User: The target is the addiction module toxin RelE.

Target sequence: MFVLKPTNQFDKDIKLMKKRSAKNINLIKDFLFKLEIDGVSGIDKKHRPHKLVGNYKDNWEAHIKPDLLIIWFEITEEKEIILLRVGTHSDLF

Starting nanobody: QLQLVESGGGLVQAGGSMRLSCAASRNIDDFDVGWHRQAPGKQRELVAKIIAGLELMADSVKGRFTISRDNTKNTVYLQMNSLKVEDTAVYYCAASHVYEGRTYWGQGTQVTVSS

A model of the two together, with the target as the first chain:
Amino acid sequence: MFVLKPTNQFDKDIKLMKKRSAKNINLIKDFLFKLEIDGVSGIDKKHRPHKLVGNYKDNWEAHIKPDLLIIWFEITEEKEIILLRVGTHSDLF
Amino acid sequence: QLQLVESGGGLVQAGGSMRLSCAASRNIDDFDVGWHRQAPGKQRELVAKIIAGLELMADSVKGRFTISRDNTKNTVYLQMNSLKVEDTAVYYCAASHVYEGRTYWGQGTQVTVSS
């Protein structure tokens, strides 16, 4: 079990997504539930989780769906996950 | 320090309903809150959680359970409907501080669902 810790920016991303799409919110909820259990190891490979480079170095990214992305950082030793961003490619990049 | 005290558990027939409460010893506005359960011989599992304003639910309880919180009363609730024998477990309240990372646990309350 991991402890999920949303950043202030993640909270803002969620608030925005709530205004846009209830369907996307439901997909995000399902993804977060699985992420909390085993971190990246519990994520279906269809989401193609991978590490980023550049400004998000050592952070994970996955596709909840083709244009719905989530970015997080795992502190595996402490069983902690920092939730950084969620949104479309245009929202994040 | 944060102390969490669960109440509302007990014996209920299958198909019945029960509401669990978790009283916090102080303000919990900056905490993510949730419920876990542990059935005999099984590992503790996440049942429901409120995080970032989202109500996460285990697949096994979706449509039957509802998590809520009342920050003015420093209290977290788990409404359990359409109870099944497999819902029998000790239910634990948990709270994690959003900035400091420490998780606080209650002592648990027994829920027993009889057929």

Model: None of these binders has been made or tested, so all structures and binding effects are predictions.

User: The first step is p.Leu56Asp, numbering sequentially along each chain. In the binder's CDR2, Leu56 rests against the target's Lys29, Leu32 and Phe33. What happens?

Model: Predicted binding is greatly reduced, and the nanobody has no reliable placement on the target. Leucine probably covers a greasy helical patch formed by Leu32, Phe33 and the hydrocarbon stem of Lys29, where a short, charged aspartate would be costly to bury. Leu56 stays.

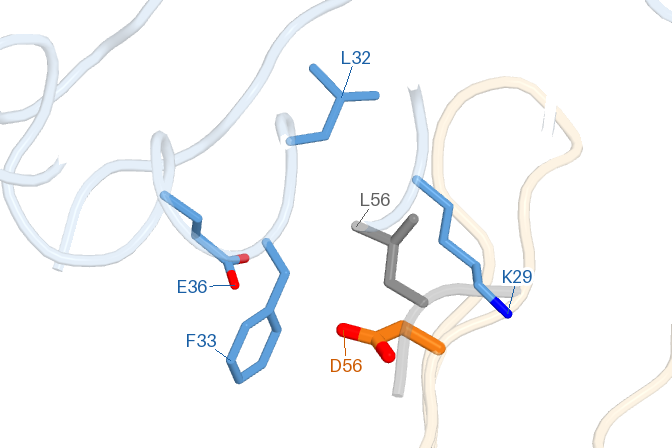
The p.Leu56Asp site, with the old side chain in gray, the new one in orange, and target residues Lys29, Leu32, Phe33 and Glu36 in blue. Each close-up shows one of several predicted models, with close polar atoms joined by dashes; some don't hold up in repeat predictions, and the text doesn't count them.

User: What about p.Leu56Ile/p.Ser96Glu? It swaps that leucine for its isomer and alters a CDR3 serine with no consistent target contact.

Model: The pair sharply reduces predicted binding and is dropped. Ile56 keeps the leucine's partners, while Glu96 meets the target's Val3 but lies near its Glu36. Charge repulsion, a poorer fit of isoleucine, or both could be responsible.

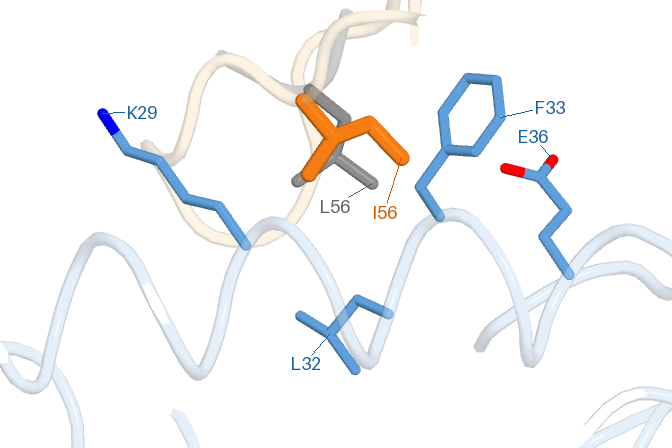
The p.Leu56Ile substitution beside target residues Lys29, Leu32, Phe33 and Glu36.

User: Leu54 in CDR2 nestles against the target's Ile14, Ile25 and Lys29. How does p.Leu54Val fare?

Model: Predicted binding is much reduced, with no dependable bound arrangement. Valine is still hydrophobic, but it is shorter and branches earlier, so it may fail to fill the space between the target's isoleucines. Leu54 is retained.

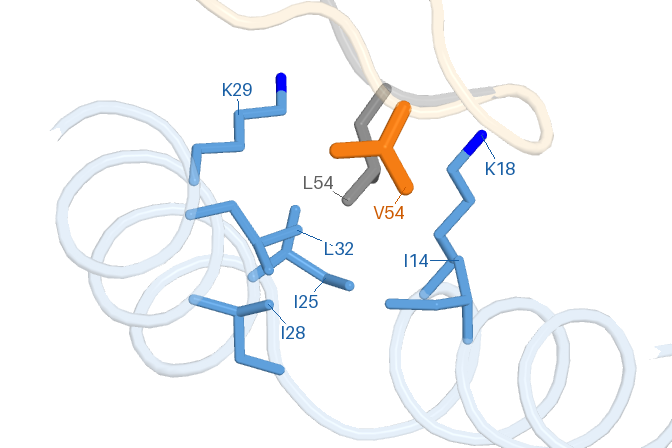
The p.Leu54Val substitution among target residues including Ile14, Ile25 and Lys29.

User: Does p.Leu56Phe suit the target's Lys29, Leu32 and Phe33, which the leucine contacts?

Model: It brings a large reduction in predicted binding and is set aside. The complex becomes uncertain. Although an aromatic ring could in principle pair with Phe33, this site seems to need leucine's shape as well as its greasiness.

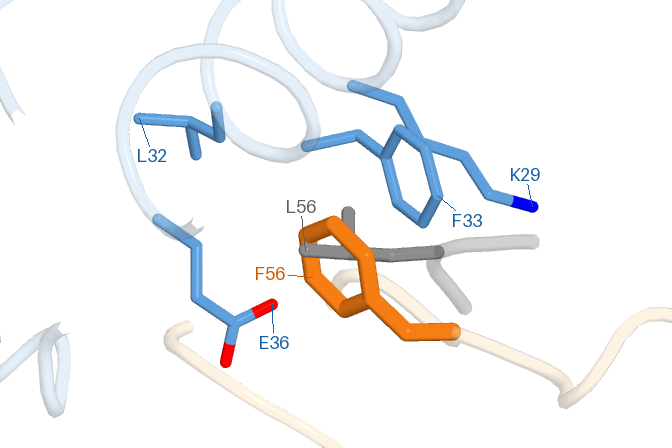
The p.Leu56Phe substitution with target residues Lys29, Leu32, Phe33 and Glu36.

User: And p.Leu56Tyr/p.Tyr99Leu? Besides that same leucine, it replaces a CDR3 tyrosine that has no lasting hold on the target.

Model: Predicted binding is strongly reduced, and neither substitution is kept. No trustworthy placement emerges. A ring at position 56 is the likelier cause, given the phenylalanine result, but Leu99 may contribute.

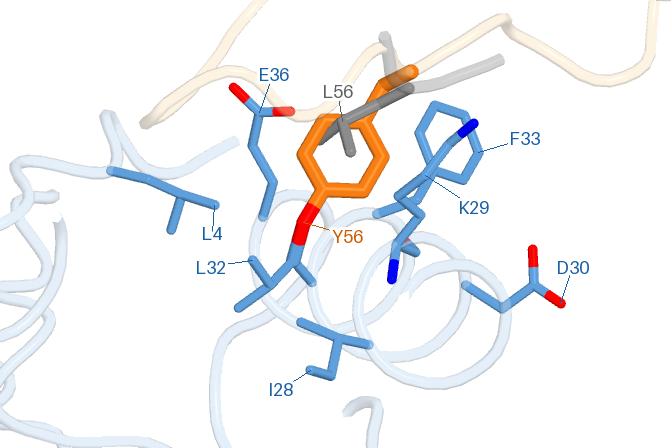
The p.Leu56Tyr substitution amid target residues including Lys29, Leu32 and Phe33.

User: What does p.Ser96Leu do alone, at the CDR3 serine that lacks a steady partner?

Model: It leaves predicted binding essentially unchanged. Leu96 reaches Val3 on a target strand, but that hydrophobic contact apparently adds little. The starting nanobody remains the best design so far.

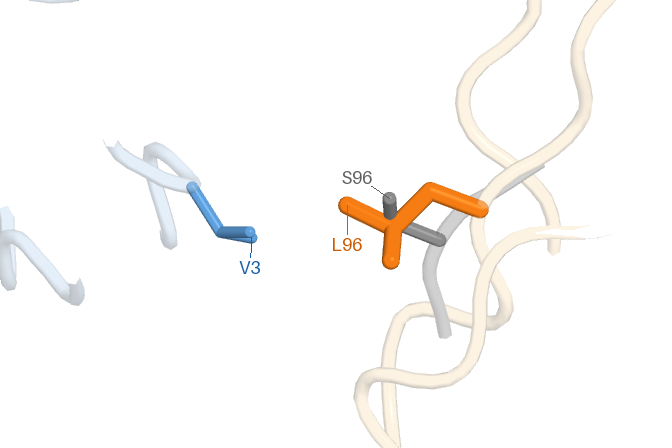
The p.Ser96Leu substitution next to the target's Val3.

User: Consider p.Leu56Trp/p.Tyr99His, replacing the leucine on the target's helix and the largely unengaged CDR3 tyrosine.

Model: Here predicted binding is greatly reduced, so both are discarded. The nanobody's position is unresolved. Tryptophan is plausibly too bulky for the leucine's place, though its effect cannot be separated from that of His99.

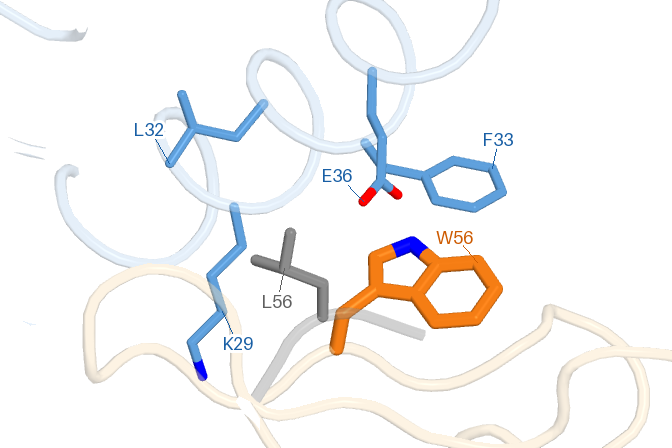
The p.Leu56Trp substitution near target residues Lys29, Leu32, Phe33 and Glu36.

User: How about p.Leu56Phe/p.Ser96Asp, at the same helix-facing leucine and the unpartnered CDR3 serine?

Model: A steep reduction in predicted binding follows, without a convincing complex, and the pair is dropped. Phe56 alone has a similar effect, so it could account for the loss. Asp96 evidently does not rescue it.

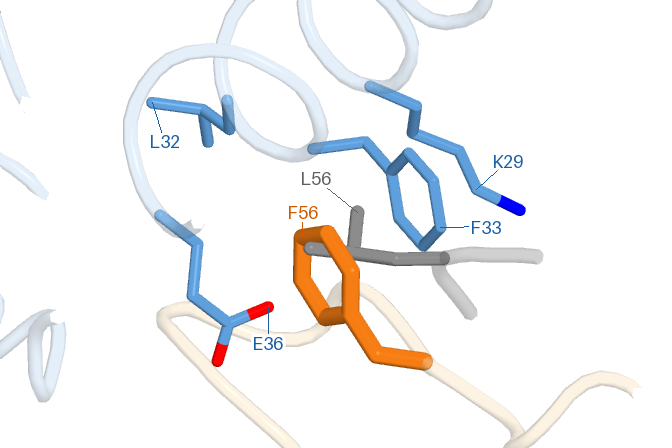
Target residues Lys29, Leu32, Phe33 and Glu36 around p.Leu56Phe.

User: Glu100 in CDR3 only grazes the target's Lys5. What comes of p.Glu100Ser?

Model: Predicted binding is improved, making this the best design so far. Ser100 brushes the target's Lys5 and Glu80, contacts too faint to explain the gain. One possibility is that removing a negative charge near Glu80 eases repulsion.

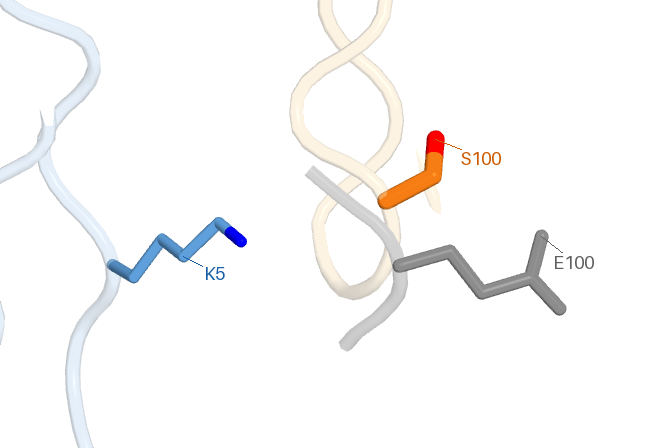
The p.Glu100Ser substitution beside the target's Lys5.

User: With Ser100 carried forward, what about p.Leu54Tyr, at the leucine lying against the target's Ile14, Ile25 and Lys29?

Model: Predicted binding is heavily reduced, and no clear docking remains. Tyrosine may be too large where valine seems too small, which suggests a closely fitted hydrophobic site. Leu54 stays.

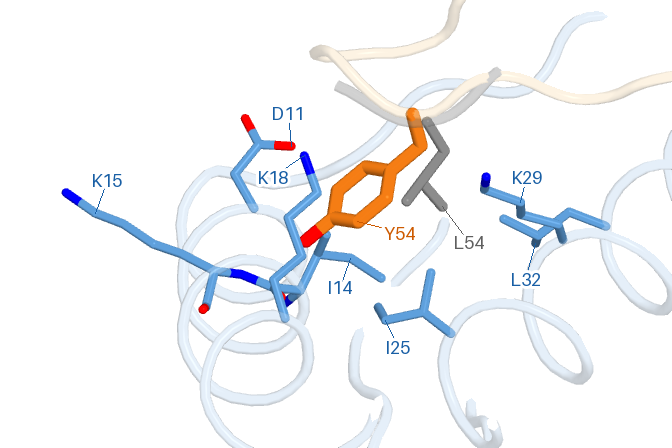
The p.Leu54Tyr variant overlaid on the earlier design's pose, near target residues including Ile14, Lys18, Ile25 and Lys29.

User: The backbone of the binder's Gly53 hydrogen-bonds to the target's Lys18. What if it changes along with that neighboring leucine, in p.Gly53Tyr/p.Leu54Val?

Model: This greatly reduces predicted binding and is not kept. The bound geometry is uncertain. Losing glycine might strain the CDR2 loop, but Val54 is already damaging alone, so this step says little about position 53.

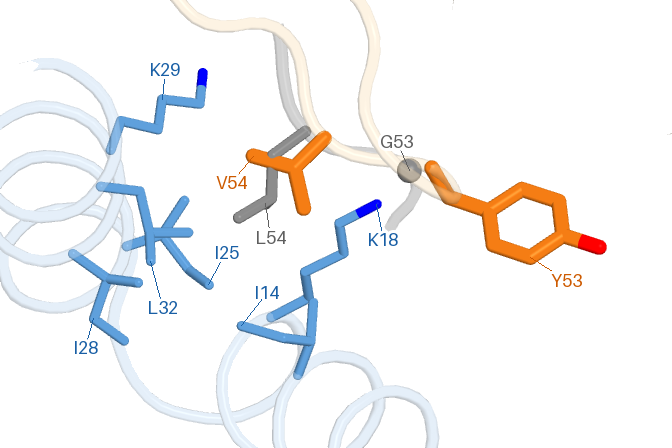
The p.Gly53Tyr/p.Leu54Val variant overlaid on the earlier design's pose, with target residues including Ile14, Lys18, Ile25 and Lys29.

User: Met57 in CDR2 makes only glancing contact with the target's Phe33. Does p.Met57Asp matter?

Model: Yes, predicted binding is sharply reduced, so methionine stays. Asp57 skims Phe33 just as lightly, and the contacts do not explain the loss. Aspartate might disturb the local backbone that positions the binder's Leu56 and Ala58.

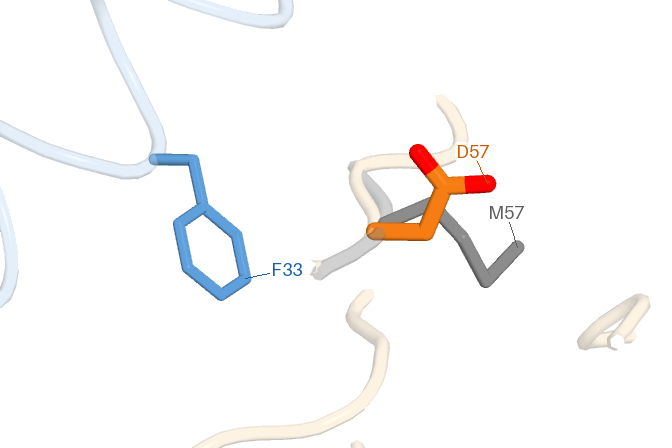
The p.Met57Asp substitution near the target's Phe33.

User: Next is p.Glu55Asp/p.Ser100Trp. Glu55 in CDR2 scarcely reaches the target's Lys29, while Ser100 brushes its Lys5 and Glu80.

Model: Predicted binding is about unchanged, and the best design so far keeps Glu55 and Ser100. Asp55 forms a salt bridge with Lys29, and Trp100 makes a backbone hydrogen bond to Lys5. These polar contacts may barely repay the cost of displacing water, or the substitutions may offset each other.

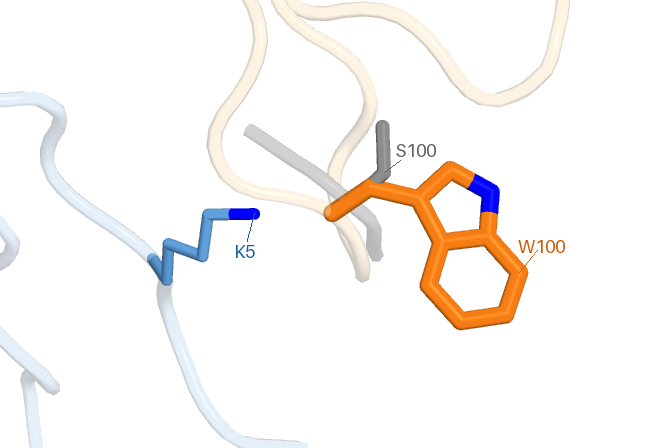
The p.Ser100Trp substitution alongside the target's Lys5.

User: What does p.Leu56Tyr do by itself, where leucine meets the target's Lys29, Leu32 and Phe33?

Model: Predicted binding is strongly reduced, with no settled placement, and leucine is retained. Tyrosine is therefore harmful even without a substitution at binder position 99, probably because its ring fits this patch poorly.

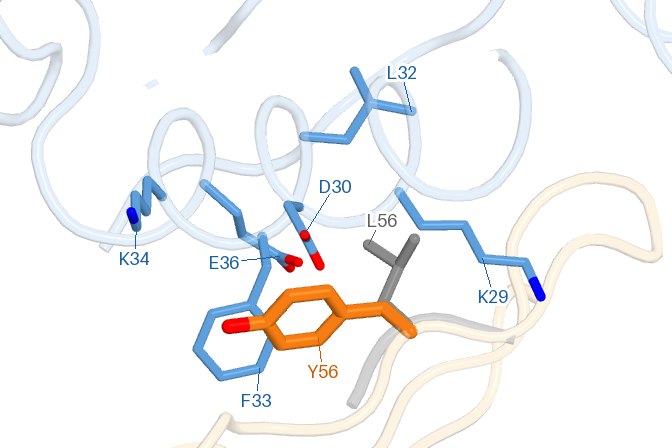
The p.Leu56Tyr variant superimposed on the earlier design's pose, with target residues including Lys29, Leu32 and Phe33.

User: Ala52 in CDR2 sits against the target's Pro6 and Phe10. How does p.Ala52Asn/p.Leu56Phe turn out, changing it together with the helix-facing leucine?

Model: The result is much reduced predicted binding, and both are left behind. There is no credible complex to inspect. Phe56 is probably enough to cause this, leaving the effect of Asn52 unknown.

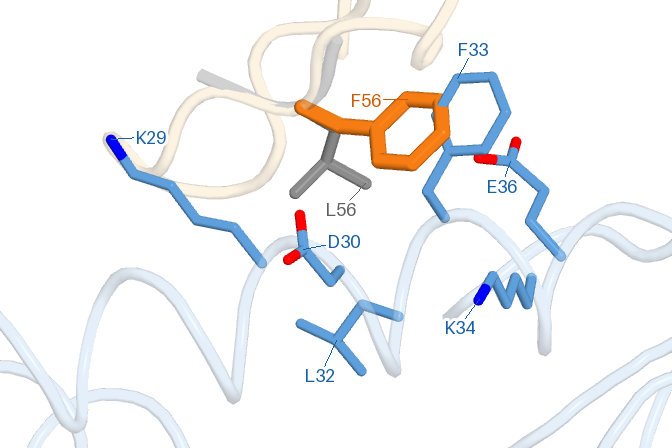
The p.Leu56Phe substitution superimposed on the earlier design's pose, near target residues including Lys29, Leu32 and Phe33.

User: And p.Met57Tyr, at the methionine that skims the target's Phe33?

Model: Predicted binding is effectively unchanged, so Met57 remains. Tyr57 also has only marginal contact with Phe33. The position seems to accept a large, uncharged side chain much more readily than aspartate.

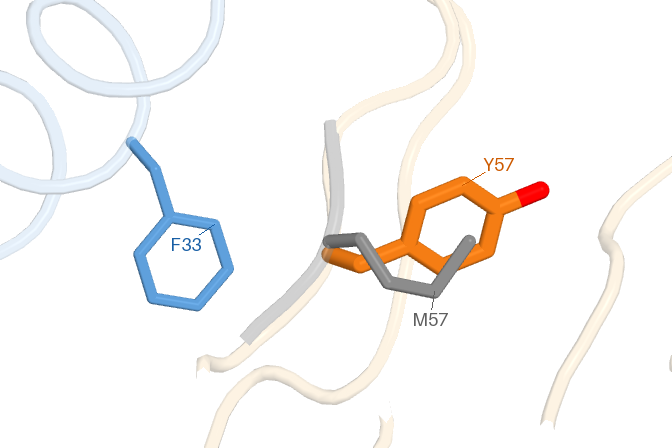
The p.Met57Tyr substitution beside the target's Phe33.

User: What happens with p.Ala52Ser, at the alanine touching the target's Pro6 and Phe10?

Model: This improves predicted binding, and Ser52 joins Ser100 in the best design so far. The serine hydrogen-bonds to the target's Asp11. It likely helps by offering a hydroxyl to that carboxylate while staying small enough for the site.

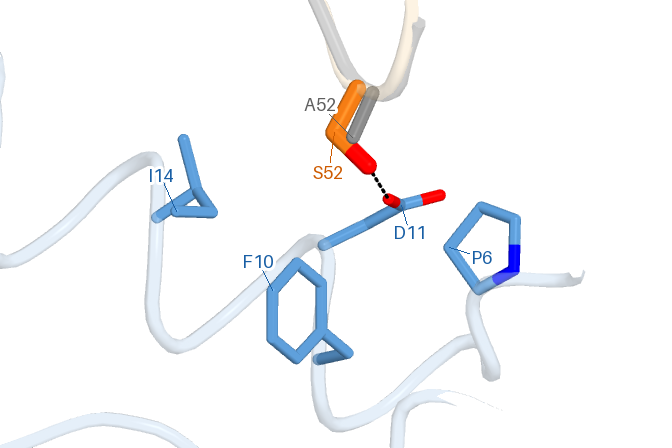
The p.Ala52Ser substitution among target residues Pro6, Phe10, Asp11 and Ile14.

User: In CDR1, Asp32 lightly touches the target's Leu4 and Pro6, and Val33 has no regular target contact. What about p.Asp32Ser/p.Val33Met?

Model: Predicted binding is improved, and both are carried forward. Neither new residue holds a steady contact with the target, but the binder's Val98 in CDR3 now rests on Pro6. The benefit may be indirect, through altered loop packing or removal of a charge beside a hydrophobic surface. Neither substitution can be credited alone.

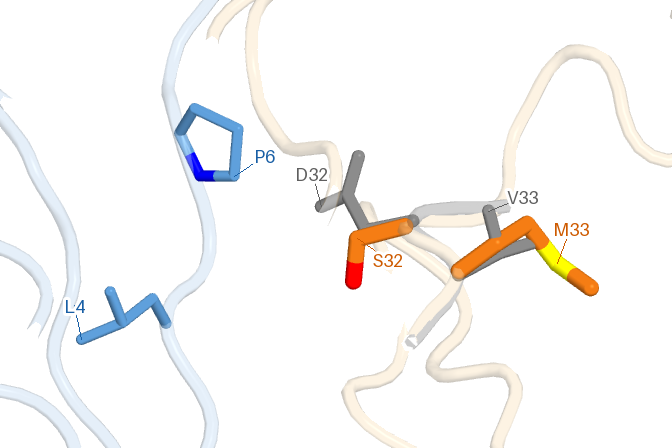
The p.Asp32Ser/p.Val33Met substitutions with target residues Leu4 and Pro6.

User: Which design ranks highest overall?

Model: It is the one carrying p.Asp32Ser/p.Val33Met/p.Ala52Ser/p.Glu100Ser. Its predicted binding is greatly improved over the start, and its interface is modelled with confidence.

Final sequence: QLQLVESGGGLVQAGGSMRLSCAASRNIDDFSMGWHRQAPGKQRELVAKIISGLELMADSVKGRFTISRDNTKNTVYLQMNSLKVEDTAVYYCAASHVYSGRTYWGQGTQVTVSS

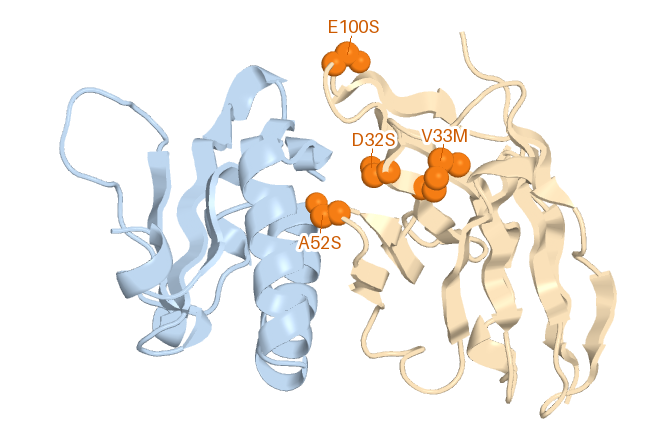
The whole final complex, with the target in pale blue, the binder in pale orange, and side chains that differ from the start as orange spheres.

User: What does this target want from a binder?

Model: The predictions favor a closely fitted hydrophobic CDR2 against the target's helices. The binder's Leu54 lies on Ile14, Ile25 and Lys29, and its Leu56 on Lys29, Leu32 and Phe33. Leucine is preferred at both, since every variant replacing either has much weaker predicted binding. The binder's Leu46 and Ala58 also cover the target's Phe33, while its Ile51 and Val98 meet the target's Pro6, though no step varies those positions.

Polar contacts surround this core. A small hydrogen-bonding serine is favored at binder position 52, facing the target's Asp11. The binder's Gly53 and Tyr99 make backbone hydrogen bonds to the target's Lys18 and Lys5, respectively. Its Lys49, Glu55 and Lys62 form salt bridges with the target's Glu36, Lys29 and Asp30, in that order. At the margins, the predictions favor serine over glutamate at binder position 100, and Ser32 with Met33 as a pair.

In the binder, they argue against valine or tyrosine at 54, aromatic rings or aspartate at 56, and aspartate at 57. Isoleucine at 56 and an acid at 96, near the target's Glu36, are suspect, although each appears only in combination. An added contact, such as the binder's Leu96 on the target's Val3, need not improve predicted binding, so the favored approach is to preserve the two leucines and refine the residues around them.